User: On this target, a sulfurtransferase TusA family protein from Thalassotalea, one lysine catches my eye: a long, positively charged side chain on a helix, close to greasy leucines. A nanobody is modelled against that surface. Here are the sequences.
Target: MADFLVYDGRNDKCPLPLVTTKLLLKKLASGEKAVVHLKDPGSLADIPAWLQTQRVRICQKTNADASVTLTITKE
Starting nanobody: QVQLQESGGGLVQAGGSLRLSCAASGSISSIYDMGWYRQAPGKQRELVAAIDDDGDTIYANSVKGRFTISRDNAANTVYLQMNSLKPEDTAVYYCNVVILGAGGTLYNYWGQGTQVTVSS

Structure prediction before any mutation:
Amino acid sequence: MADFLVYDGRNDKCPLPLVTTKLLLKKLASGEKAVVHLKDPGSLADIPAWLQTQRVRICQKTNADASVTLTITKE
Amino acid sequence: QVQLQESGGGLVQAGGSLRLSCAASGSISSIYDMGWYRQAPGKQRELVAAIDDDGDTIYANSVKGRFTISRDNAANTVYLQMNSLKPEDTAVYYCNVVILGAGGTLYNYWGQGTQVTVSS
């Protein structure tokens, strides 16, 4: 089984990446991970801010093309 | 190839109702999320309602109690029942789906949009 879901939102603009990420997190059980790829500046501000209000751990990597990869672990 | 076909838009008087439909077709493995967004002239596209494959929903505050999203998984179709329509609901309404693509990655797809006009 794959250990995590991946959403490629690099071509998506606000508010779609936030909505998609919210729904994706609802599918995770405790300990499960999701990976989200983002590039839209609004989403890069909004999604990490929203995630800080959730019971998750976040690992963030900025890629060479200026996109950001978030690895989100549900606690 | 994924195609989205919206229907049900039109002109309606304030207080009236419309039902939007959007059917997804083509090479579809699994549809995770379905939703409706809207964009009025000069404004950013905003969420109206979304529903996941478990039936969990999100609504914009401006439509709660008036709009209902639902889906028919056998038909790959999402619906938006819009009651008690207001002139402020006038916009182009876009269907959106999240589909599991090749390689196990989720992508968003958009319909072409359908105009909803609510006259006072």
What should I know before I propose changes?

Expert: Every structure and every outcome here is computed, not measured at the bench. Numbering simply runs along each chain, so it isn't an antibody numbering scheme. The lysine is target K27. In the starting model, binder D52 and D53 in CDR2 form salt bridges with it, and Y32 in CDR1 lies against it and L5. CDR3 covers the target's strand from L5 to D8, where binder L106 pairs backbone to backbone with V6 and D8. The starting design is the first baseline.

User: Start in CDR3 with N108→R. N108 hydrogen-bonds to target Y7, D12 and T20 and rests on D12 and L16. Sort this mutant into one of three bins: stronger binder, weaker binder, or no change.

Expert: Weaker binder, by a large predicted margin, so the baseline stays. R108 keeps hydrogen bonds to Y7 and T20 and even adds a salt bridge with D12. Elsewhere, though, D52 loses its salt bridge with K27, and Y37 and T105 each lose a contact. The likely problem is size: a long arginine may fit only by disturbing its neighbours.

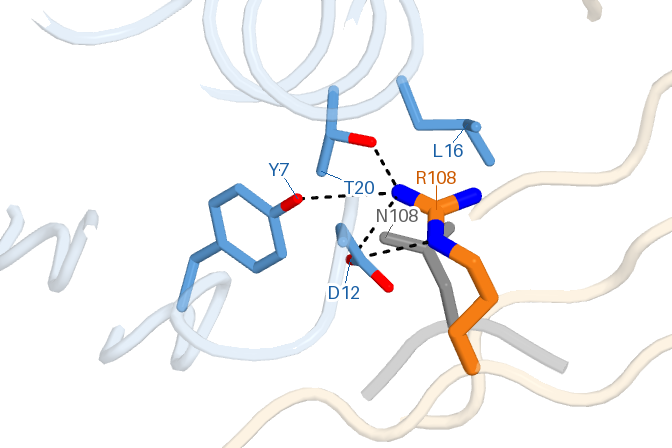
N108→R with the old side chain in gray, the new one in orange, and target residues Y7, D12, L16 and T20 in blue. Here and below, any dashes link polar atoms that lie close in one sampled model; the text goes by what most predictions agree on, which may be fewer bonds.

User: Now CDR2, with D52→N. D52 makes a salt bridge with K27, and this replacement removes its charge. Is it true that the mutant would leave binding to the target unaffected?

Expert: No, binding is predicted to rise, and D52→N joins the baseline. N52 gives up the salt bridge and settles against L23, while D56 and I58 pick up contact with K26. Perhaps a neutral side chain is easier to place beside a leucine than a charged one, and D53 is still there to answer the lysine.

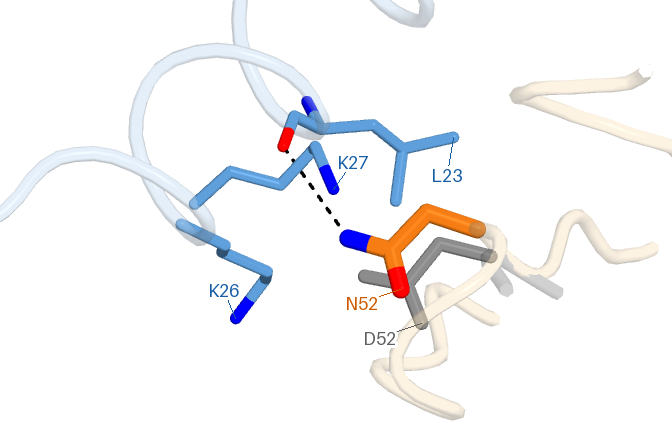
D52→N beside target residues L23, K26 and K27.

User: Back to N108, this time N108→Y. In the new baseline N108 hydrogen-bonds to Y7 and D12 and touches D12 and L16. Does the binder become less sticky toward the target?

Expert: Yes, much less sticky in the prediction, and the baseline is unchanged. The model can't place Y108 reliably, so there are no new contacts to read. A bulky aromatic ring may simply be too large for this spot, which would also fit the arginine result.

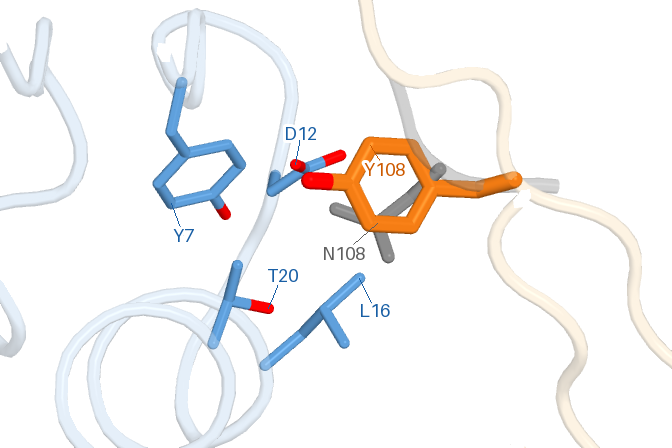
N108→Y near target residues Y7, D12, L16 and T20.

User: What about G104→R, also in CDR3? The glycine has only a marginal contact with V6. Would you keep this mutant or drop it?

Expert: Either way; predicted binding hardly shifts, so the baseline stays as it is. R104 reaches D3 and L5, and its backbone hydrogen-bonds with that of V6, while I58 loses its contact with K26. The extra contacts bring no predicted gain, possibly because a flexible arginine at the rim is costly to hold still.

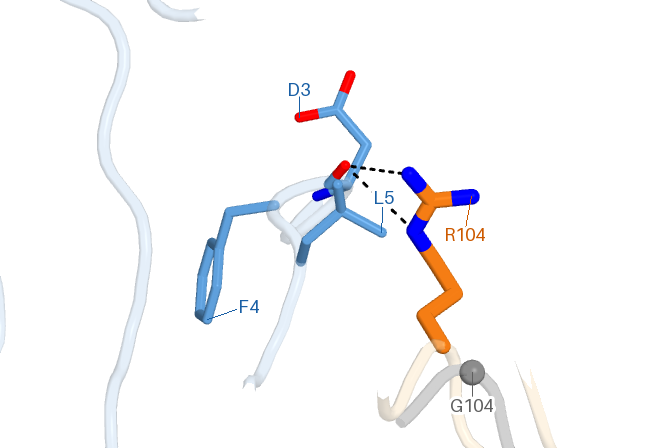
G104→R near target residues D3, F4 and L5.

User: Let me try the middle of CDR3: L106→E. L106 packs against L5 and Y7, and its backbone pairs with V6 and D8. What is the net effect on binding?

Expert: A net loss, and a large one by prediction; L106 stays. The model finds no reliable placement for E106. The probable reason is charge: a glutamate is poorly suited to a place where leucine sits among L5 and Y7, and target D8 nearby is negative too.

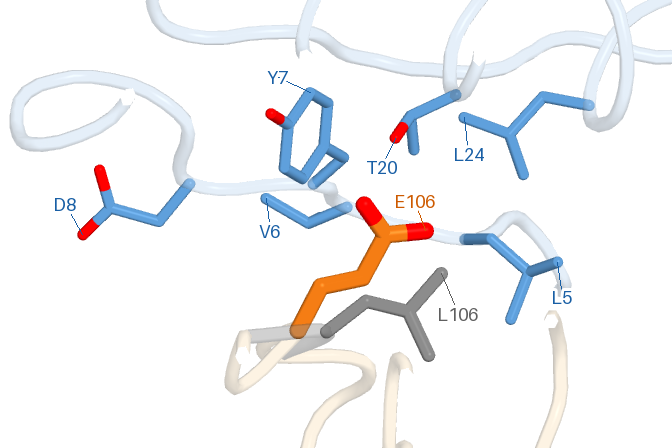
L106→E laid onto the earlier design's pose, with target residues L5, V6, Y7, D8, T20 and L24.

User: Next is I51→G in CDR2, just before N52. I51 only grazes L23. Stronger binder, weaker binder, or no change?

Expert: Stronger binder, as predicted, so I51→G is carried forward. G51 also just grazes L23. Around it, N52 gains contact with K27 and L106 with V6, while N108 loses its hydrogen bond to Y7 and its packing on D12. These mixed changes don't really explain the gain. Glycine may let the loop settle differently, but that is a guess.

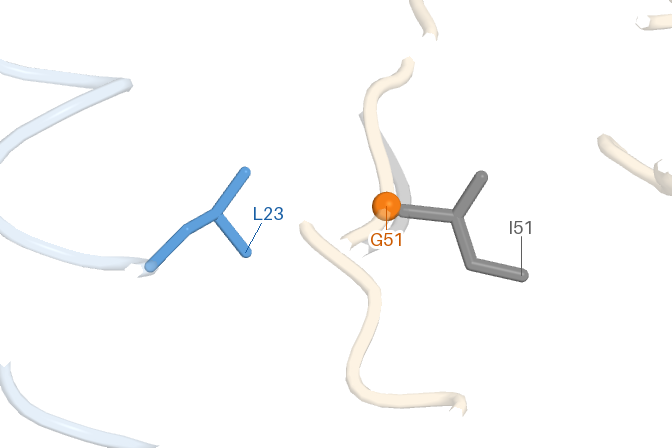
I51→G beside target residue L23.

User: Still in CDR2, I58→Y. I58 packs against K22, L23 and K26. Would swapping in the larger aromatic leave binding unaffected?

Expert: No, binding is predicted to drop, and I58 stays. Y58 touches the same three residues, so the contact list at this position doesn't show why. The one listed loss is elsewhere, where L106 no longer packs on V6. Tyrosine's extra bulk or its polar hydroxyl may suit this greasy spot less well.

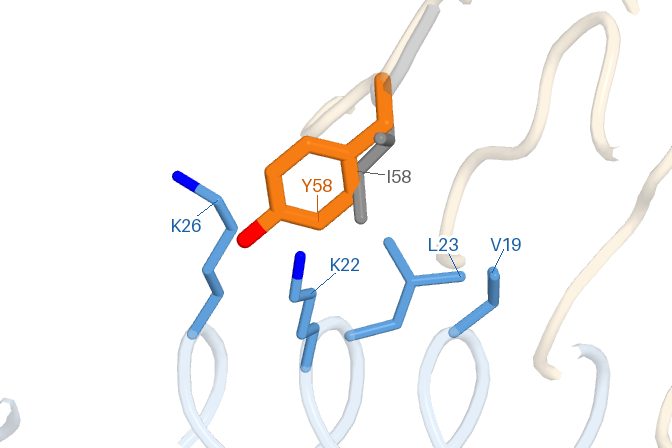
I58→Y near target residues V19, K22, L23 and K26.

User: Then N52→K. In the baseline, N52 hydrogen-bonds to the backbone of L23 and packs on L23 and K27. Would this mutant be less sticky?

Expert: Yes, far less sticky by prediction; the baseline keeps N52. K52 lies against K27, so two positive charges end up close together. D53 and D54 both lose their salt bridges with K27, and D56 loses its contact with K26. Repulsion between like charges is the natural inference.

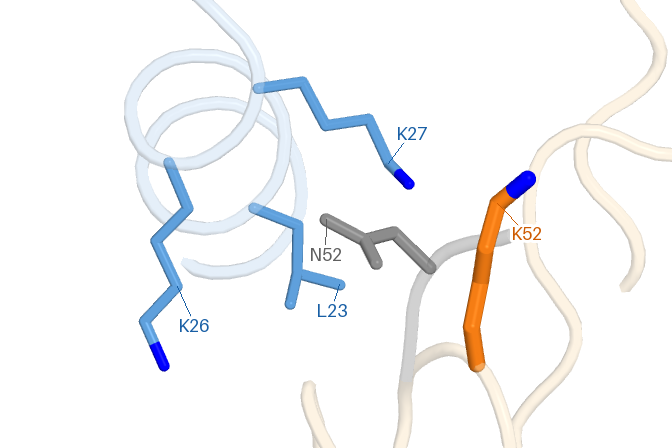
N52→K near target residues L23, K26 and K27.

User: On to CDR1 and Y32→P. Y32 spans L5 and K27. Keep the mutant or drop it?

Expert: Drop it; binding is predicted to suffer, and the baseline stands. P32 only brushes K27 and loses L5 altogether. D54 loses its salt bridge with K27 and N96 its contact with L16. N108 regains hydrogen bonds to Y7 and T20, but that isn't enough to compensate. Proline is probably too small to cover what the tyrosine ring covered.

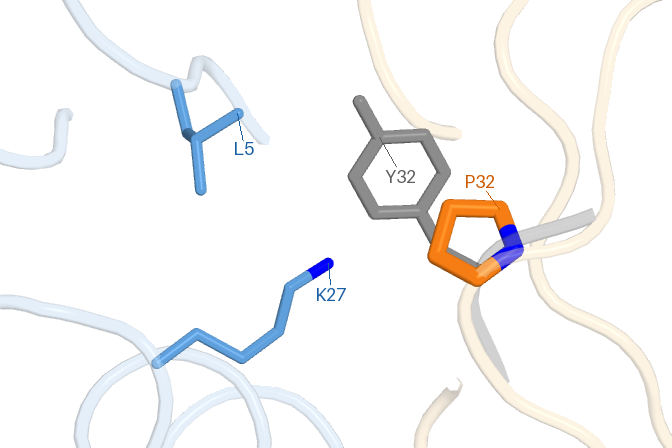
Y32→P beside target residues L5 and K27.

User: How about T105→M in CDR3? T105 touches V6 and D8. What is the net effect?

Expert: No clear net effect in the prediction, so T105 remains. M105 keeps V6 but leaves D8. L106 loses its packing on V6 and its backbone bond with D8, while G104 gains a backbone bond with V6. D54 swaps its salt bridge with K27 for plain packing. Gains and losses may roughly cancel.

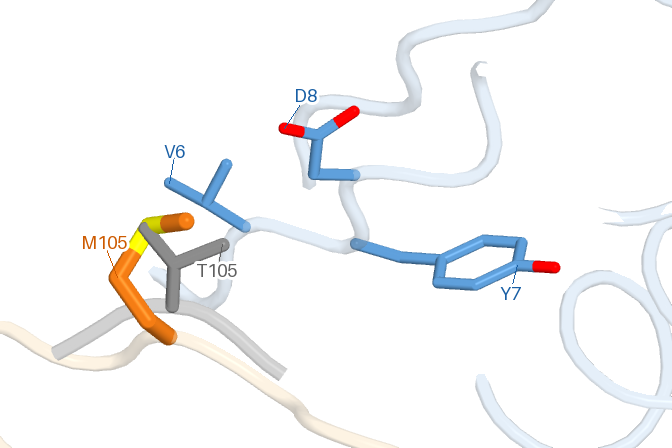
T105→M near target residues V6, Y7 and D8.

User: Let me return to G104, with G104→N. The glycine still makes only slight contact with V6. Which bin: stronger, weaker, or no change?

Expert: No change to speak of, as predicted, and G104 stays. N104 hydrogen-bonds to the backbone of F4, packs on L5 and pairs through its backbone with V6, while L106 loses its packing on V6. As with arginine, new contacts here don't turn into a predicted gain; what they add may be offset by what L106 gives up.

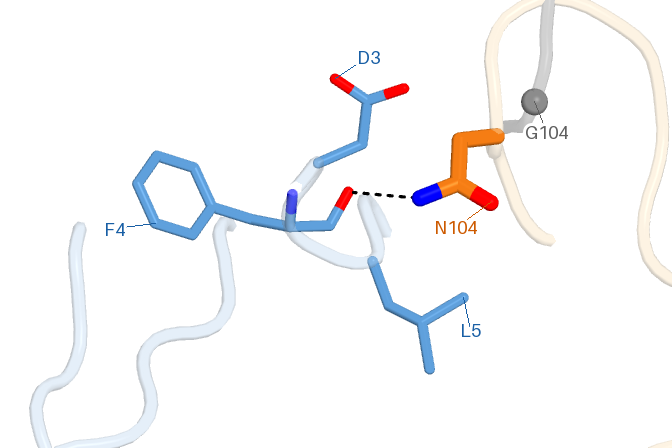
G104→N near target residues D3, F4 and L5.

User: Position 52 again, now N52→V. N52 holds the backbone of L23 and packs on L23 and K27. Could a greasy valine leave binding unaffected?

Expert: No, binding is predicted to drop steeply; N52 stays. V52 makes no lasting contact with the target. D53 loses its salt bridge with K27, and N96 and L106 lose packing, although the backbones of Y32 and D56 gain hydrogen bonds to K27 and K26. Valine's side chain can't hydrogen-bond, so the link to L23 is gone, which likely matters.

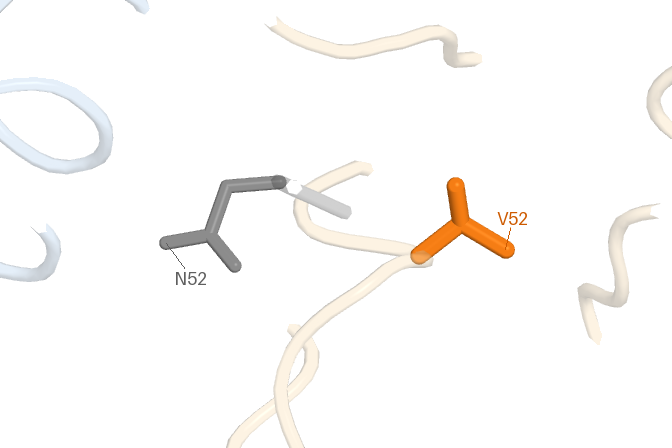
N52→V, with the old binder laid onto the new pose and no target residue close enough to be drawn.

User: Try trimming instead: L106→A. L106 packs on L5, V6 and Y7, with backbone bonds to V6 and D8. Does the binder become less sticky?

Expert: Yes, much less sticky by prediction, so L106 stays. A106 keeps both backbone bonds, and N108 even regains its hydrogen bond to Y7, but the packing on L5, V6 and Y7 disappears. That suggests the backbone pairing isn't enough without a sizeable greasy side chain.

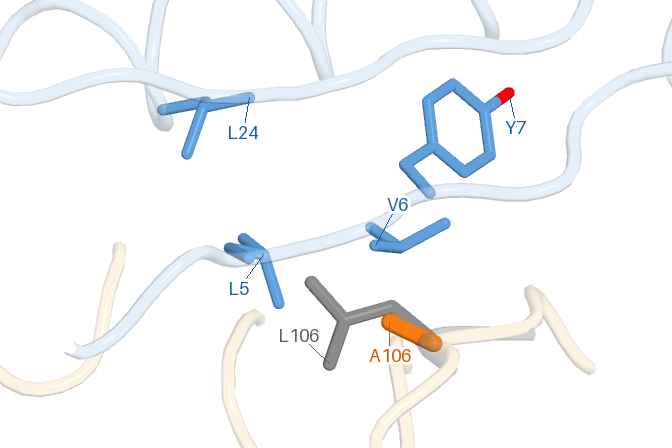
L106→A near target residues L5, V6, Y7 and L24.

User: One more at 108: N108→S. In this baseline N108 hydrogen-bonds to D12 and packs on L16. Keep or drop?

Expert: Keep it; binding is predicted to improve, and N108→S enters the baseline. S108 holds the hydrogen bond to D12 and lets go of L16. Set beside the arginine and tyrosine mutants, this hints that the spot is tight and favors a small polar side chain.

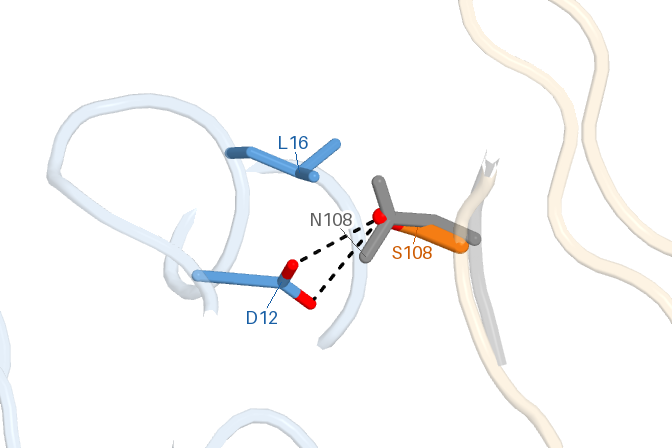
N108→S near target residues D12 and L16.

User: Back to CDR1, with Y32→F. This removes only the hydroxyl from the ring that rests on L5 and K27. What is the net effect?

Expert: No real net effect is predicted, so Y32 stays. F32 touches the same L5 and K27. The hydroxyl seems to matter little, while the proline result suggests that the ring does the work.

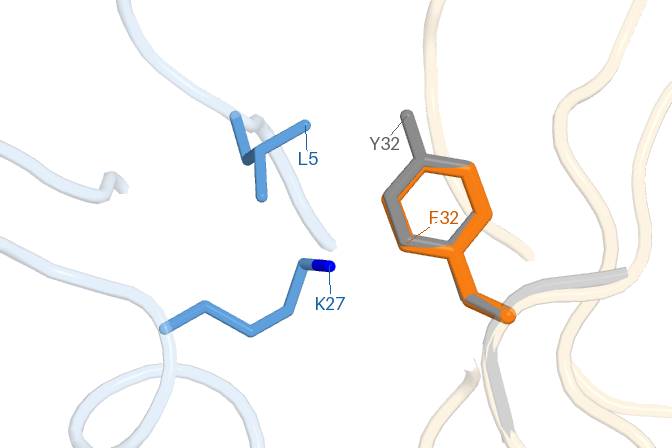
Y32→F beside target residues L5 and K27.

User: And N52→W? N52 still bonds to the backbone of L23 and packs on L23 and K27. Stronger, weaker, or no change?

Expert: Weaker, and by a wide predicted margin; N52 stays. W52 spreads over K22, L23 and K26, but the hydrogen bond to L23 is lost. D54 trades its salt bridge with K27 for one with K26, D56 also bridges to K26, and D33 loses L23. The large ring probably pushes the neighbouring contacts out of place.

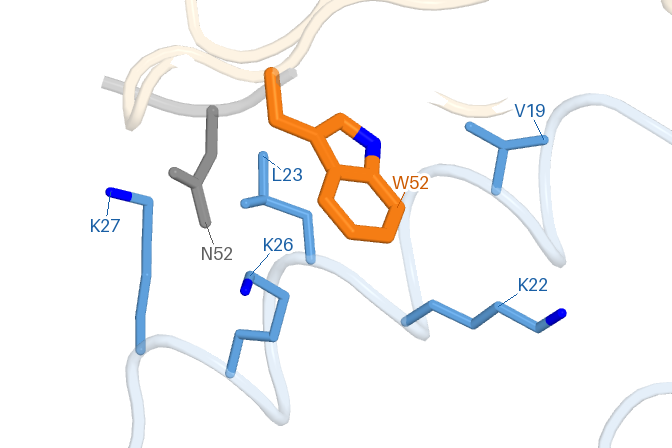
N52→W near target residues V19, K22, L23, K26 and K27.

User: Last, I58→P. I58 packs on K22, L23 and K26. Would binding be unaffected?

Expert: No, a large drop is predicted, and I58 stays. P58 keeps no steady contact with the target. N52 loses its bond to L23, and D53 and D54 lose their salt bridges with K27; D56 gains one with K26. Proline is smaller and more rigid than isoleucine, which may unsettle the rest of CDR2.

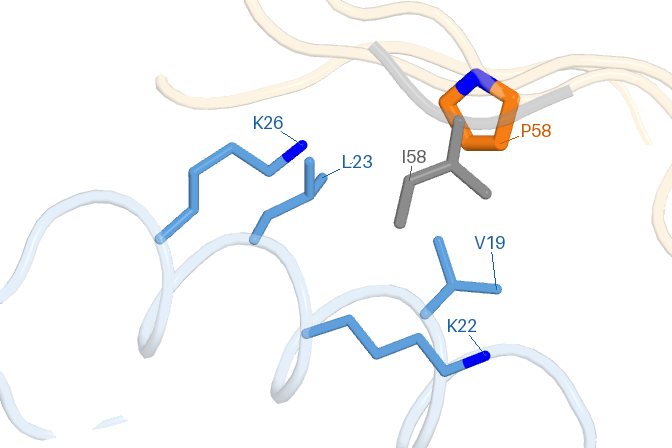
I58→P near target residues V19, K22, L23 and K26.

User: So where does that leave the design?

Expert: The overall best is the last baseline, which carries D52→N, I51→G and N108→S. It is predicted to bind far better than the start.
Final nanobody: QVQLQESGGGLVQAGGSLRLSCAASGSISSIYDMGWYRQAPGKQRELVAAGNDDGDTIYANSVKGRFTISRDNAANTVYLQMNSLKPEDTAVYYCNVVILGAGGTLYSYWGQGTQVTVSS

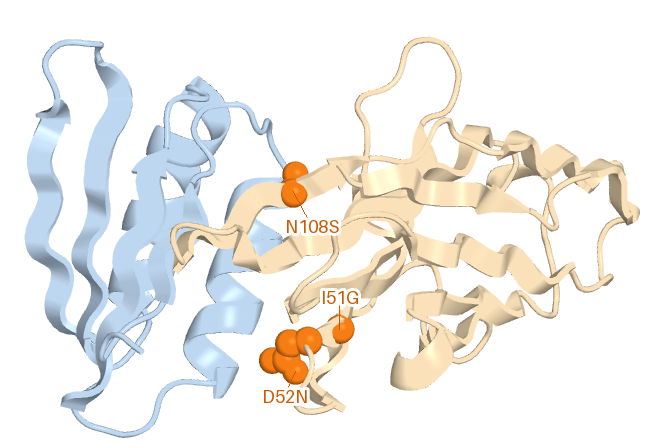
The whole final complex, with the target in pale blue, the binder in pale orange, and the side chains that differ from the start as orange spheres.

User: What does this target want from a binder?

Expert: The predictions favor a greasy anchor at 106, where leucine packs on the target's L5 to Y7 strand; avoid charge or a cut down to alanine. At 52 they favor a compact, neutral, polar side chain that can bond to the backbone of L23. Lysine, valine and tryptophan all fare badly there, and the original aspartate does less well than asparagine. D53 and D54 can then answer K27.

At 58, keep isoleucine against K22, L23 and K26, rather than tyrosine or proline. At 32, keep an aromatic ring over L5 and K27, with or without the hydroxyl. At 108, choose something small and polar near D12, and avoid bulk.

Glycine at 51 is favored too, though the contacts don't say why. Positions 104 and 105 tolerate the changes tried, so added contacts there are no promise of tighter predicted binding. Y37, L47 and W110 also touch the helix around L16 and V19, but with no replacements tried there, their importance remains open.